# Design review: a nanobody against a bacterial DUF2017 domain-containing protein

Target sequence: MIPFVRRADGVHLGMSSGERGVLTSLTEQLQQVLDGDLSSDPVAARMFPDAYRDDPDASAEFRRWTESDLVAQKTTNASTVHAWLTGARDGAFTSEDEQAWLRCLTDLRLTIADRLGIVDAATEAQSYGADTGVGLRDVYDWLGYVQEHLVETLTSAR

Starting nanobody: QVQLQESGGGLVAAGGSLRLSCAASGNQSGIIKRGWYRQAPGKERELVASIFLSYFTKYADSVKGRFTISRDNAKNTVYLAMASLKPEDTAVYYCAAGGFRVDLLTGKLTISLAYWGQGTQVTVSS

In silico complex, binder last:
Amino acid sequence: MIPFVRRADGVHLGMSSGERGVLTSLTEQLQQVLDGDLSSDPVAARMFPDAYRDDPDASAEFRRWTESDLVAQKTTNASTVHAWLTGARDGAFTSEDEQAWLRCLTDLRLTIADRLGIVDAATEAQSYGADTGVGLRDVYDWLGYVQEHLVETLTSAR
Amino acid sequence: QVQLQESGGGLVAAGGSLRLSCAASGNQSGIIKRGWYRQAPGKERELVASIFLSYFTKYADSVKGRFTISRDNAKNTVYLAMASLKPEDTAVYYCAAGGFRVDLLTGKLTISLAYWGQGTQVTVSS
């Protein structure tokens, strides 16, 4: 299975339709997270590093100003990835597509990493109520594999 | 709706090999689990092998080291390579496909309904 394929005209999306469906759901949910109340979501600390950690008042004001620009950028990245996943875009990635994919995969992994902290602290029993053999960590690891493969494909010799 | 079609079953001597195929057609959005199950006469259906997101595999203890699950994403096909076959492997083999939903707000996965093929007979003679 090859998530990305280098061809003569550049890098192409190679994921199965099932894998595309999972990422489509995740990117849509990421857009909902970004559109929601980020001030109450602990993922915000992972997505928007505090540049003024020593001055909470300055940091809070700076974060509000910076977060709106970064939220717009992250939302645009998710929209680009979603367009590729749903077939609204095809062919070879542009440089903008490559960056949108790398950044969106990072945002998904950061969101899941935050939720893994919550799941690990809660309890084992609820995460495995049905025998799936699959947990949220497996999804996190899979996204890491996808991103690592994209980096390898982008940096490989032509 | 997903439709699954098995092929590759048949009669084989003990110690032999077979390769089962399961082609999937239809809308496969959200399908992230593919697997093989088997049912011998008078027994309950049991998991043989499964693969999640082309990344995580699981095998029944009775087949570890002898059977290998793999997938070809371009053909939407999952394979079960069976080696060192024994008479106790005689069964109807079913392929299955299912989905999981991930909820990013809660971090929980839920199982969605599985799809099943009609089955293919594997008979291992002693």
């Amino acid at each position: 299975m090859i998530p990305f394929v280098r061809r003569a005209d550049g890098v192409h999306l190679g994921m199965s339709s099932g894998e595309r469906g999972v990422l489509t759901s995740l990117t849509e949910q990421l857009q909902q997270v970004l559109d929601g109340d980020l001030s109450s979501d602990p993922v915000a600390a992972r997505m928007f590093p505090d540049a003024y950690r020593d001055d909470p008042d300055a940091s809070a004001e700076f974060r509000r100003w910076t977060e709106s620009d970064l939220v717009a950028q992250k939302t645009t990245n998710a929209s680009t990835v979603h367009a590729w996943l749903t077939g609204a875009r095809d062919g070879a990635f542009t440089s903008e597509d490559e960056q949108a994919w790398l950044r969106c995969l990072t945002d998904l992994r950061l969101t899941i990493a935050d939720r893994l902290g919550i799941v690990d602290a809660a309890t084992e029993a609820q995460s495995y109520g049905a025998d799936t053999g699959v947990g949220l960590r497996d999804v996190y690891d899979w996204l890491g594999y996808v991103q690592e493969h994209l980096v390898e494909t982008l940096t490989s010799a032509r | 709706q997903v439709q699954l079609q098995e092929s590759g079953g048949g009669l084989v001597a003990a110690g032999g090999s077979l390769r089962l195929s399961c082609a999937a057609s239809g809308n496969q959005s959200g399908i992230i689990k593919r697997g093989w199950y088997r049912q011998a006469p008078g027994k309950e259906r049991e998991l043989v092998a499964s693969i999640f997101l082309s990344y995580f595999t699981k095998y029944a203890d009775s087949v570890k080291g002898r059977f290998t699950i793999s997938r070809d994403n371009a053909k939407n096909t999952v394979y079960l390579a069976m080696a060192s076959l024994k008479p106790e492997d005689t069964a109807v083999y079913y392929c299955a496909a299912g989905g999981f939903r991930v909820d990013l707000l809660t971090g929980k996965l839920t199982i969605s309904l599985a799809y099943w093929g009609q089955g293919t007979q594997v008979t291992v003679s002693s």

The site was a largely helical surface bordered by the target's Asp131–Gly135 loop. The nanobody's CDR3 lay against that loop and set Leu104 among the helices, CDR2 met target Val134, Trp142 and Tyr145, and CDR1 touched target Val22.

All structures and binding outcomes here were computational estimates, and none was measured. Residues belong to the nanobody unless assigned to the target, and numbering runs sequentially along each chain, not by an antibody scheme. Each variant was built on and compared with the reference, the best design up to that point.

## 1. F100Q

Phe100 in CDR3 had no consistent partner in the starting model. The F100Q mutant was predicted to bind less avidly than the reference. Glutamine reached target Val134, but its amide probably suited that nonpolar neighbor poorly.

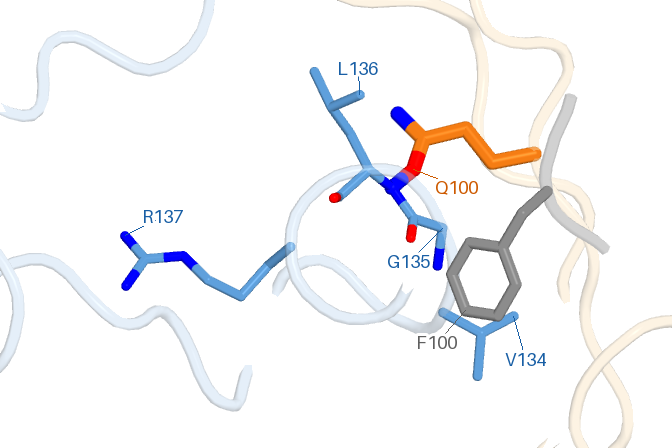
F100Q near target Val134 and Gly135, with the old binder laid onto the new pose (old side chain gray, new orange, target residues blue). Throughout, dashed lines are the polar contacts of just the one model drawn; the text counts only contacts that most of the models share.

## 2. L109V

Leu109 in CDR3 rested on target Gly135 and Leu136. The L109V variant was modelled as binding more tightly and became the reference. Valine kept both contacts, and Phe100 now met target Val134. The shorter side chain may have let CDR3 settle closer to the target loop.

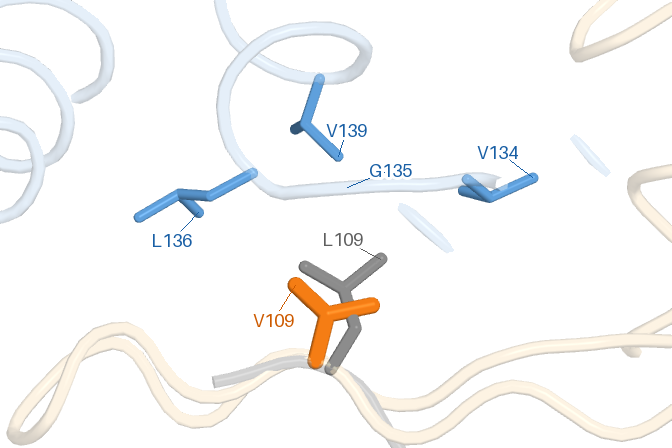
L109V beside target Val134, Gly135 and Leu136.

## 3. L105P

The backbone of Leu105 in CDR3 hydrogen-bonded to target Arg115. Variant L105P behaved in the prediction as a compromised binder. Proline kept the bond and added contact with target Val33, so the contacts did not explain the loss. Its ring may have strained the loop.

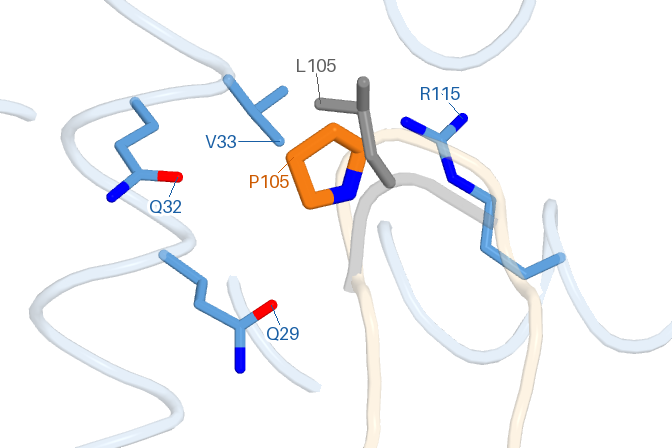
L105P near target Val33 and Arg115.

## 4. T106G

Thr106 in CDR3 made no lasting contact with the target. The model estimated that T106G diminished binding. Glycine made none either, while Ile32 left target Gly18 and Leu105 traded its bond to target Arg115 for contact with target Val33. Added flexibility may have loosened the loop.

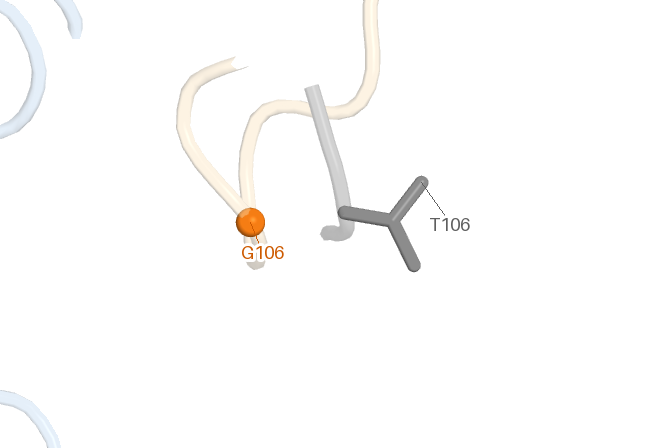
T106G, with no target residue close enough to draw.

## 5. G107N

Gly107 in CDR3 only grazed target Arg115 and Leu136. The G107N mutant was expected to bind less avidly than the reference. Asparagine reached target Ile118, but the pose shifted. Although CDR2 gained contacts, Phe52 left target Val134 and Leu104 left target Leu30. This turn apparently had little room for a side chain.

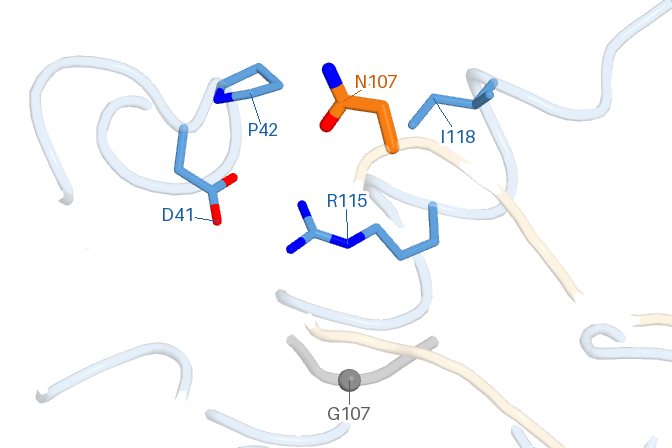
G107N near target Arg115 and Ile118, with the old binder laid onto the new pose.

## 6. L104P

Leu104 nestled among target Gln29, Leu30, Thr111 and Ile112, its backbone hydrogen-bonded to target Gln29 and Arg115. The L104P variant was predicted to bind far less tightly, and no reliable pose emerged. Proline lacks both leucine's reach and a backbone NH, so it probably undermined packing and hydrogen bonding together.

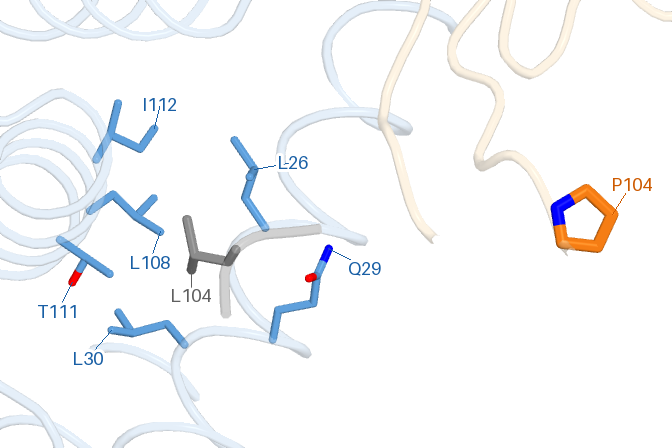
L104P laid onto the earlier design's pose, among target Gln29, Leu30, Thr111 and Ile112.

## 7. G107M

G107M placed a long side chain where Gly107 skimmed target Arg115 and Leu136. The variant was computed to be a severely compromised binder and could not be placed with confidence. Since polar asparagine had also fared poorly, the position probably needed glycine's small size or its unusual backbone angles.

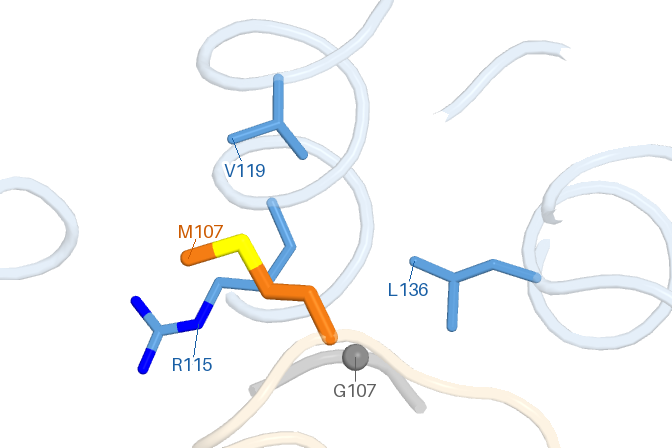
G107M near target Arg115, Val119 and Leu136.

## 8. F100M

In the reference, Phe100 now lay against target Val22, Val134 and Val139. The model estimated that F100M left binding about unchanged, and phenylalanine stayed. Methionine still met target Val22 and Val139, suggesting that nonpolar bulk mattered more than an aromatic ring.

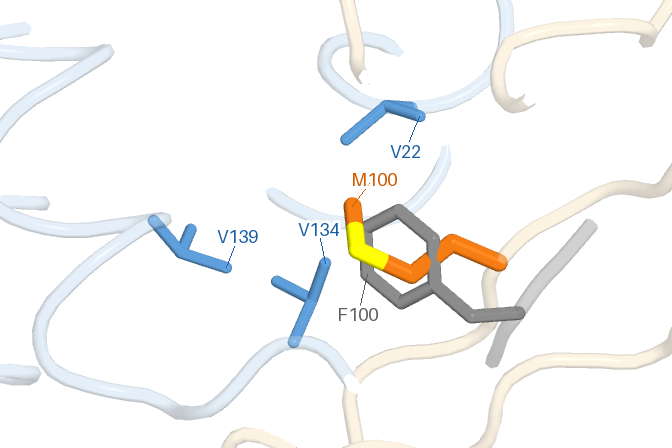
F100M among target Val22, Val134 and Val139.

## 9. K33E

Lys33 in CDR1 leaned on target Val134. The K33E mutant was predicted to bind more avidly and became the reference, retaining L109V. Glutamate only brushed target Gly133 and Val134, but Phe56 gained contact with target Tyr145, and Lys58 and Ile111 with target Gly133. The benefit was probably indirect, with lysine's removal letting other residues seat better.

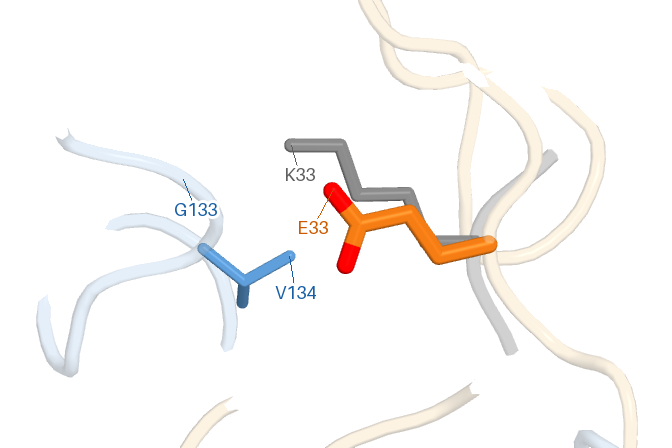
K33E beside target Gly133 and Val134.

## 10. L104F

L104F enlarged the side chain held by target Gln29, Leu30, Thr111 and Ile112. This variant was modelled as binding less tightly than the reference. Phenylalanine kept leucine's contacts and also reached target Leu26 and Leu108, yet Lys58 and Ile111 parted from target Gly133 and Leu105 lost its backbone bond. An overfilled pocket may have displaced the rest of the interface.

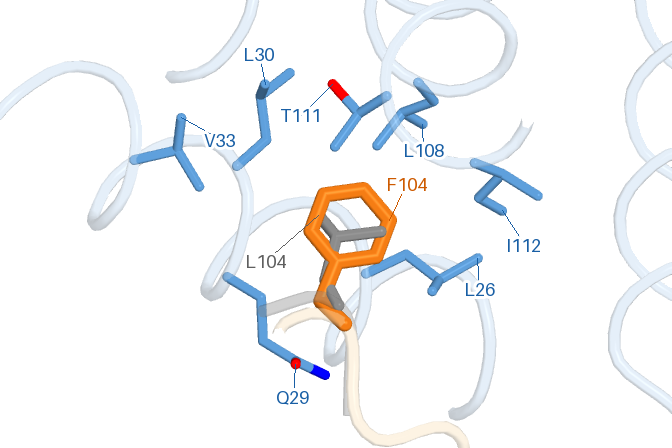
L104F among target Leu26, Leu30, Leu108 and Ile112.

## 11. L105E

L105E introduced a charge where Leu105 bonded through its backbone to target Arg115. The variant behaved in the model as roughly equivalent to the reference and was not kept. Glutamate made only glancing contact with target Gln29 and Arg115, forming no salt bridge. A new backbone bond between Ser54 and target Glu19 may have offset the one lost here.

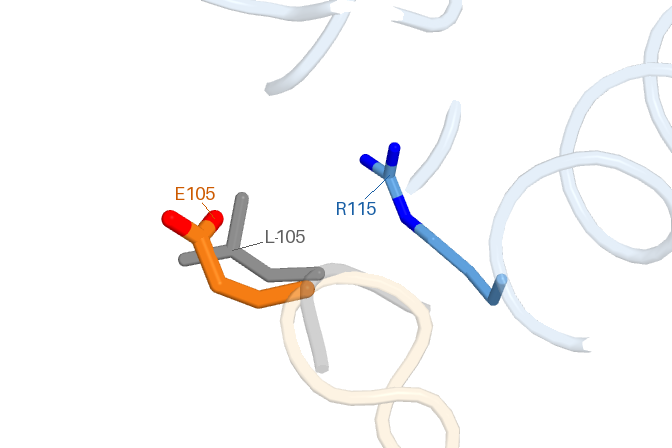
L105E beside target Arg115.

## 12. F100K

F100K put a charged residue where Phe100 touched target Val22, Val134 and Val139. The model estimated that it diminished binding. Lysine hydrogen-bonded to the backbone of target Val134 but gave up the packing, and Phe56 lost target Asp141, Trp142 and Tyr145. The bond probably could not repay the cost of placing a charge among valines.

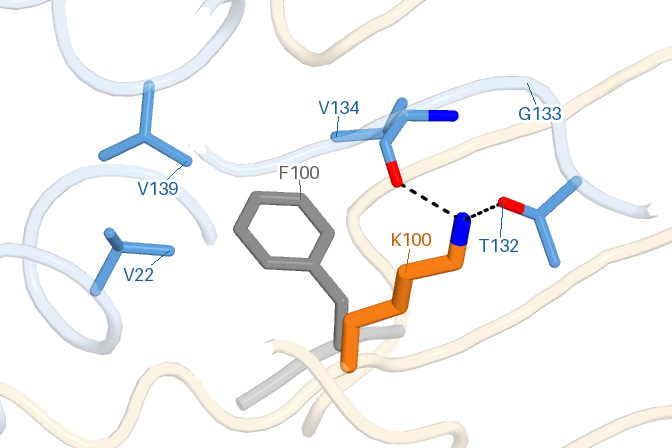
F100K near target Val22, Val134 and Val139.

## 13. F100Y

F100Y added a hydroxyl to the ring lying among those same target valines. The mutant was expected to bind less avidly than the reference. Tyrosine retained only target Val134, and Ile111 lost target Gly133 and Val134. As with glutamine and lysine, a polar tip seemed unwelcome in this patch.

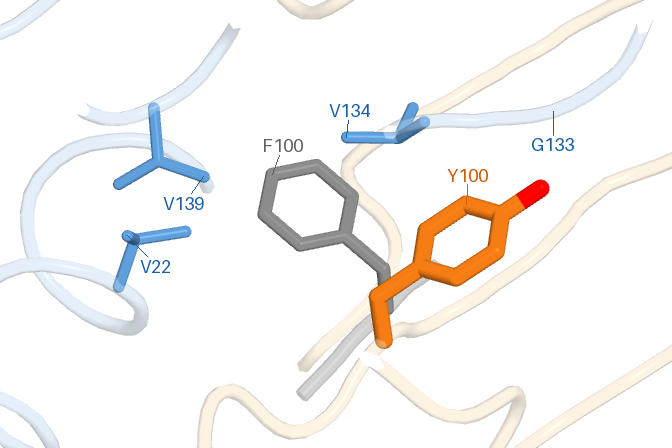
F100Y near target Val22, Val134 and Val139.

## 14. Y55I

Tyr55 in CDR2 touched target Met1 and Tyr145 and hydrogen-bonded to the backbone of target Met1 and Ile2. The Y55I variant was predicted to bind more tightly, and the mutation joined K33E and L109V in the reference. Isoleucine kept only target Tyr145, so the contacts did not account for the gain. Bonds to a potentially mobile chain end may have been worth little.

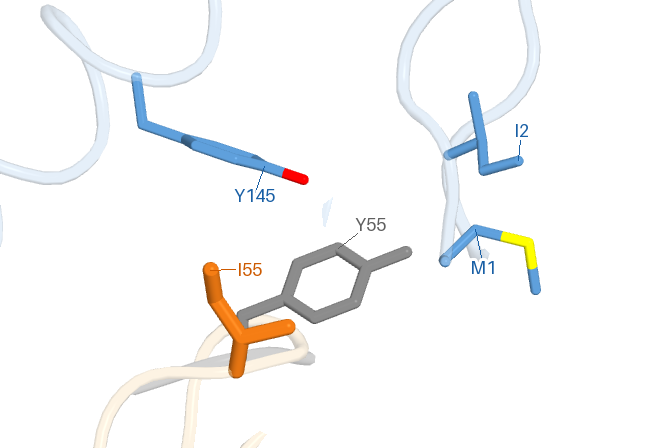
Y55I near target Met1, Ile2 and Tyr145.

## 15. F52R

Phe52 in CDR2 lay across target Val134 and Asp138. Variant F52R behaved in the prediction as a severely compromised binder. Despite its opposite charge, arginine scarcely reached target Asp138. Lys58 also lost its hold on target Gly133, and Phe56 left target Tyr145. The phenyl ring had probably supported this stretch of CDR2 against the target.

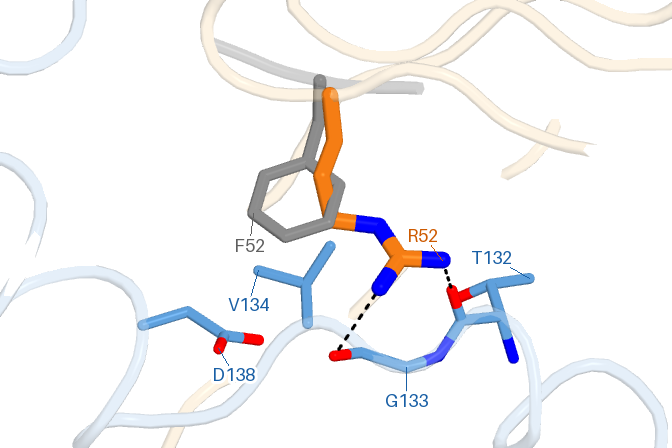
F52R near target Gly133, Val134 and Asp138.

## 16. L105I

L105I moved the side-chain branch of Leu105, whose backbone bonded to target Arg115. The model estimated that binding was essentially unchanged, and leucine stayed. Isoleucine preserved the bond, consistent with a position where backbone shape mattered more than the side chain.

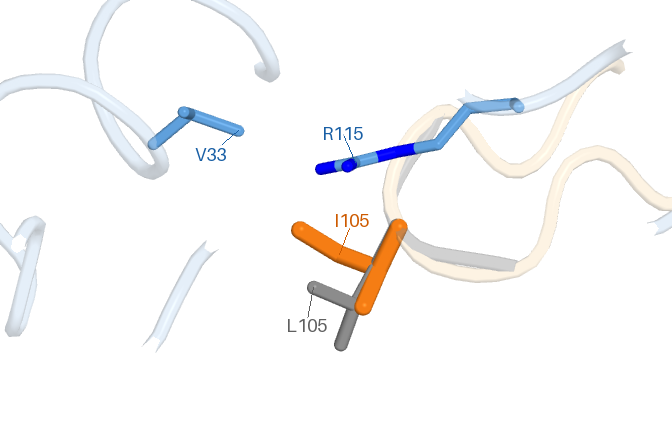
L105I near target Val33 and Arg115.

## 17. S29F

Ser29 in CDR1 lightly touched target Ser17. The S29F mutant was predicted to bind less avidly than the reference. Phenylalanine settled against that serine, but Phe56 lost target Tyr145, and Ile111 moved from target Gly133 to Thr132. Bulk at this polar edge may have disturbed better contacts elsewhere.

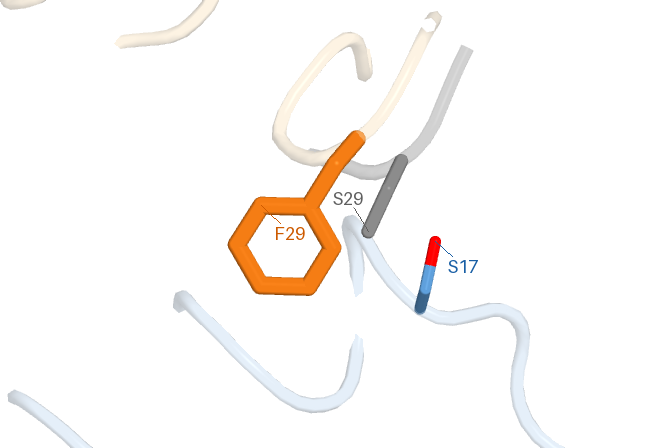
S29F beside target Ser17.

## The resulting design

The best design overall was variant 14, carrying K33E, Y55I and L109V. It was predicted to bind far better than the starting nanobody, with a confidently modelled interface.

Final sequence: QVQLQESGGGLVAAGGSLRLSCAASGNQSGIIERGWYRQAPGKERELVASIFLSIFTKYADSVKGRFTISRDNAKNTVYLAMASLKPEDTAVYYCAAGGFRVDLLTGKVTISLAYWGQGTQVTVSS

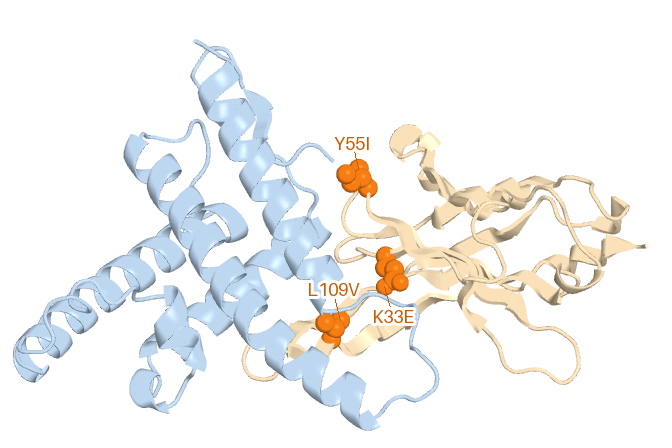
The final complex, with the target pale blue, the nanobody pale orange and the side chains changed by K33E, Y55I and L109V as orange spheres.

## What this target wants from a binder

The predictions favored a CDR3 anchored by closely fitted nonpolar side chains. Leucine at 104 suited the pocket around target Leu30, Thr111 and Ile112, with backbone bonds to target Gln29 and Arg115. Phenylalanine or methionine at 100 suited the patch around target Val22 and Val139, and valine was preferred to leucine at 109. The intervening turn did best with Thr106 and Gly107, while position 105 accepted leucine, isoleucine or glutamate.

Outside CDR3, they favored Phe52 against target Val134 and Asp138, isoleucine over tyrosine at 55, and glutamate over lysine at 33. The final model also placed Leu53 and Phe56 on target Trp142 and joined Lys58 to target Asp138 by a salt bridge, though no mutation tested those positions.

The predictions argued against proline at 104 or 105, glycine at 106, side chains at 107, polar groups at 100, arginine at 52, and phenylalanine at 29 or 104. Several of these made a new local contact while costing others, so each mutation was best judged across the whole interface.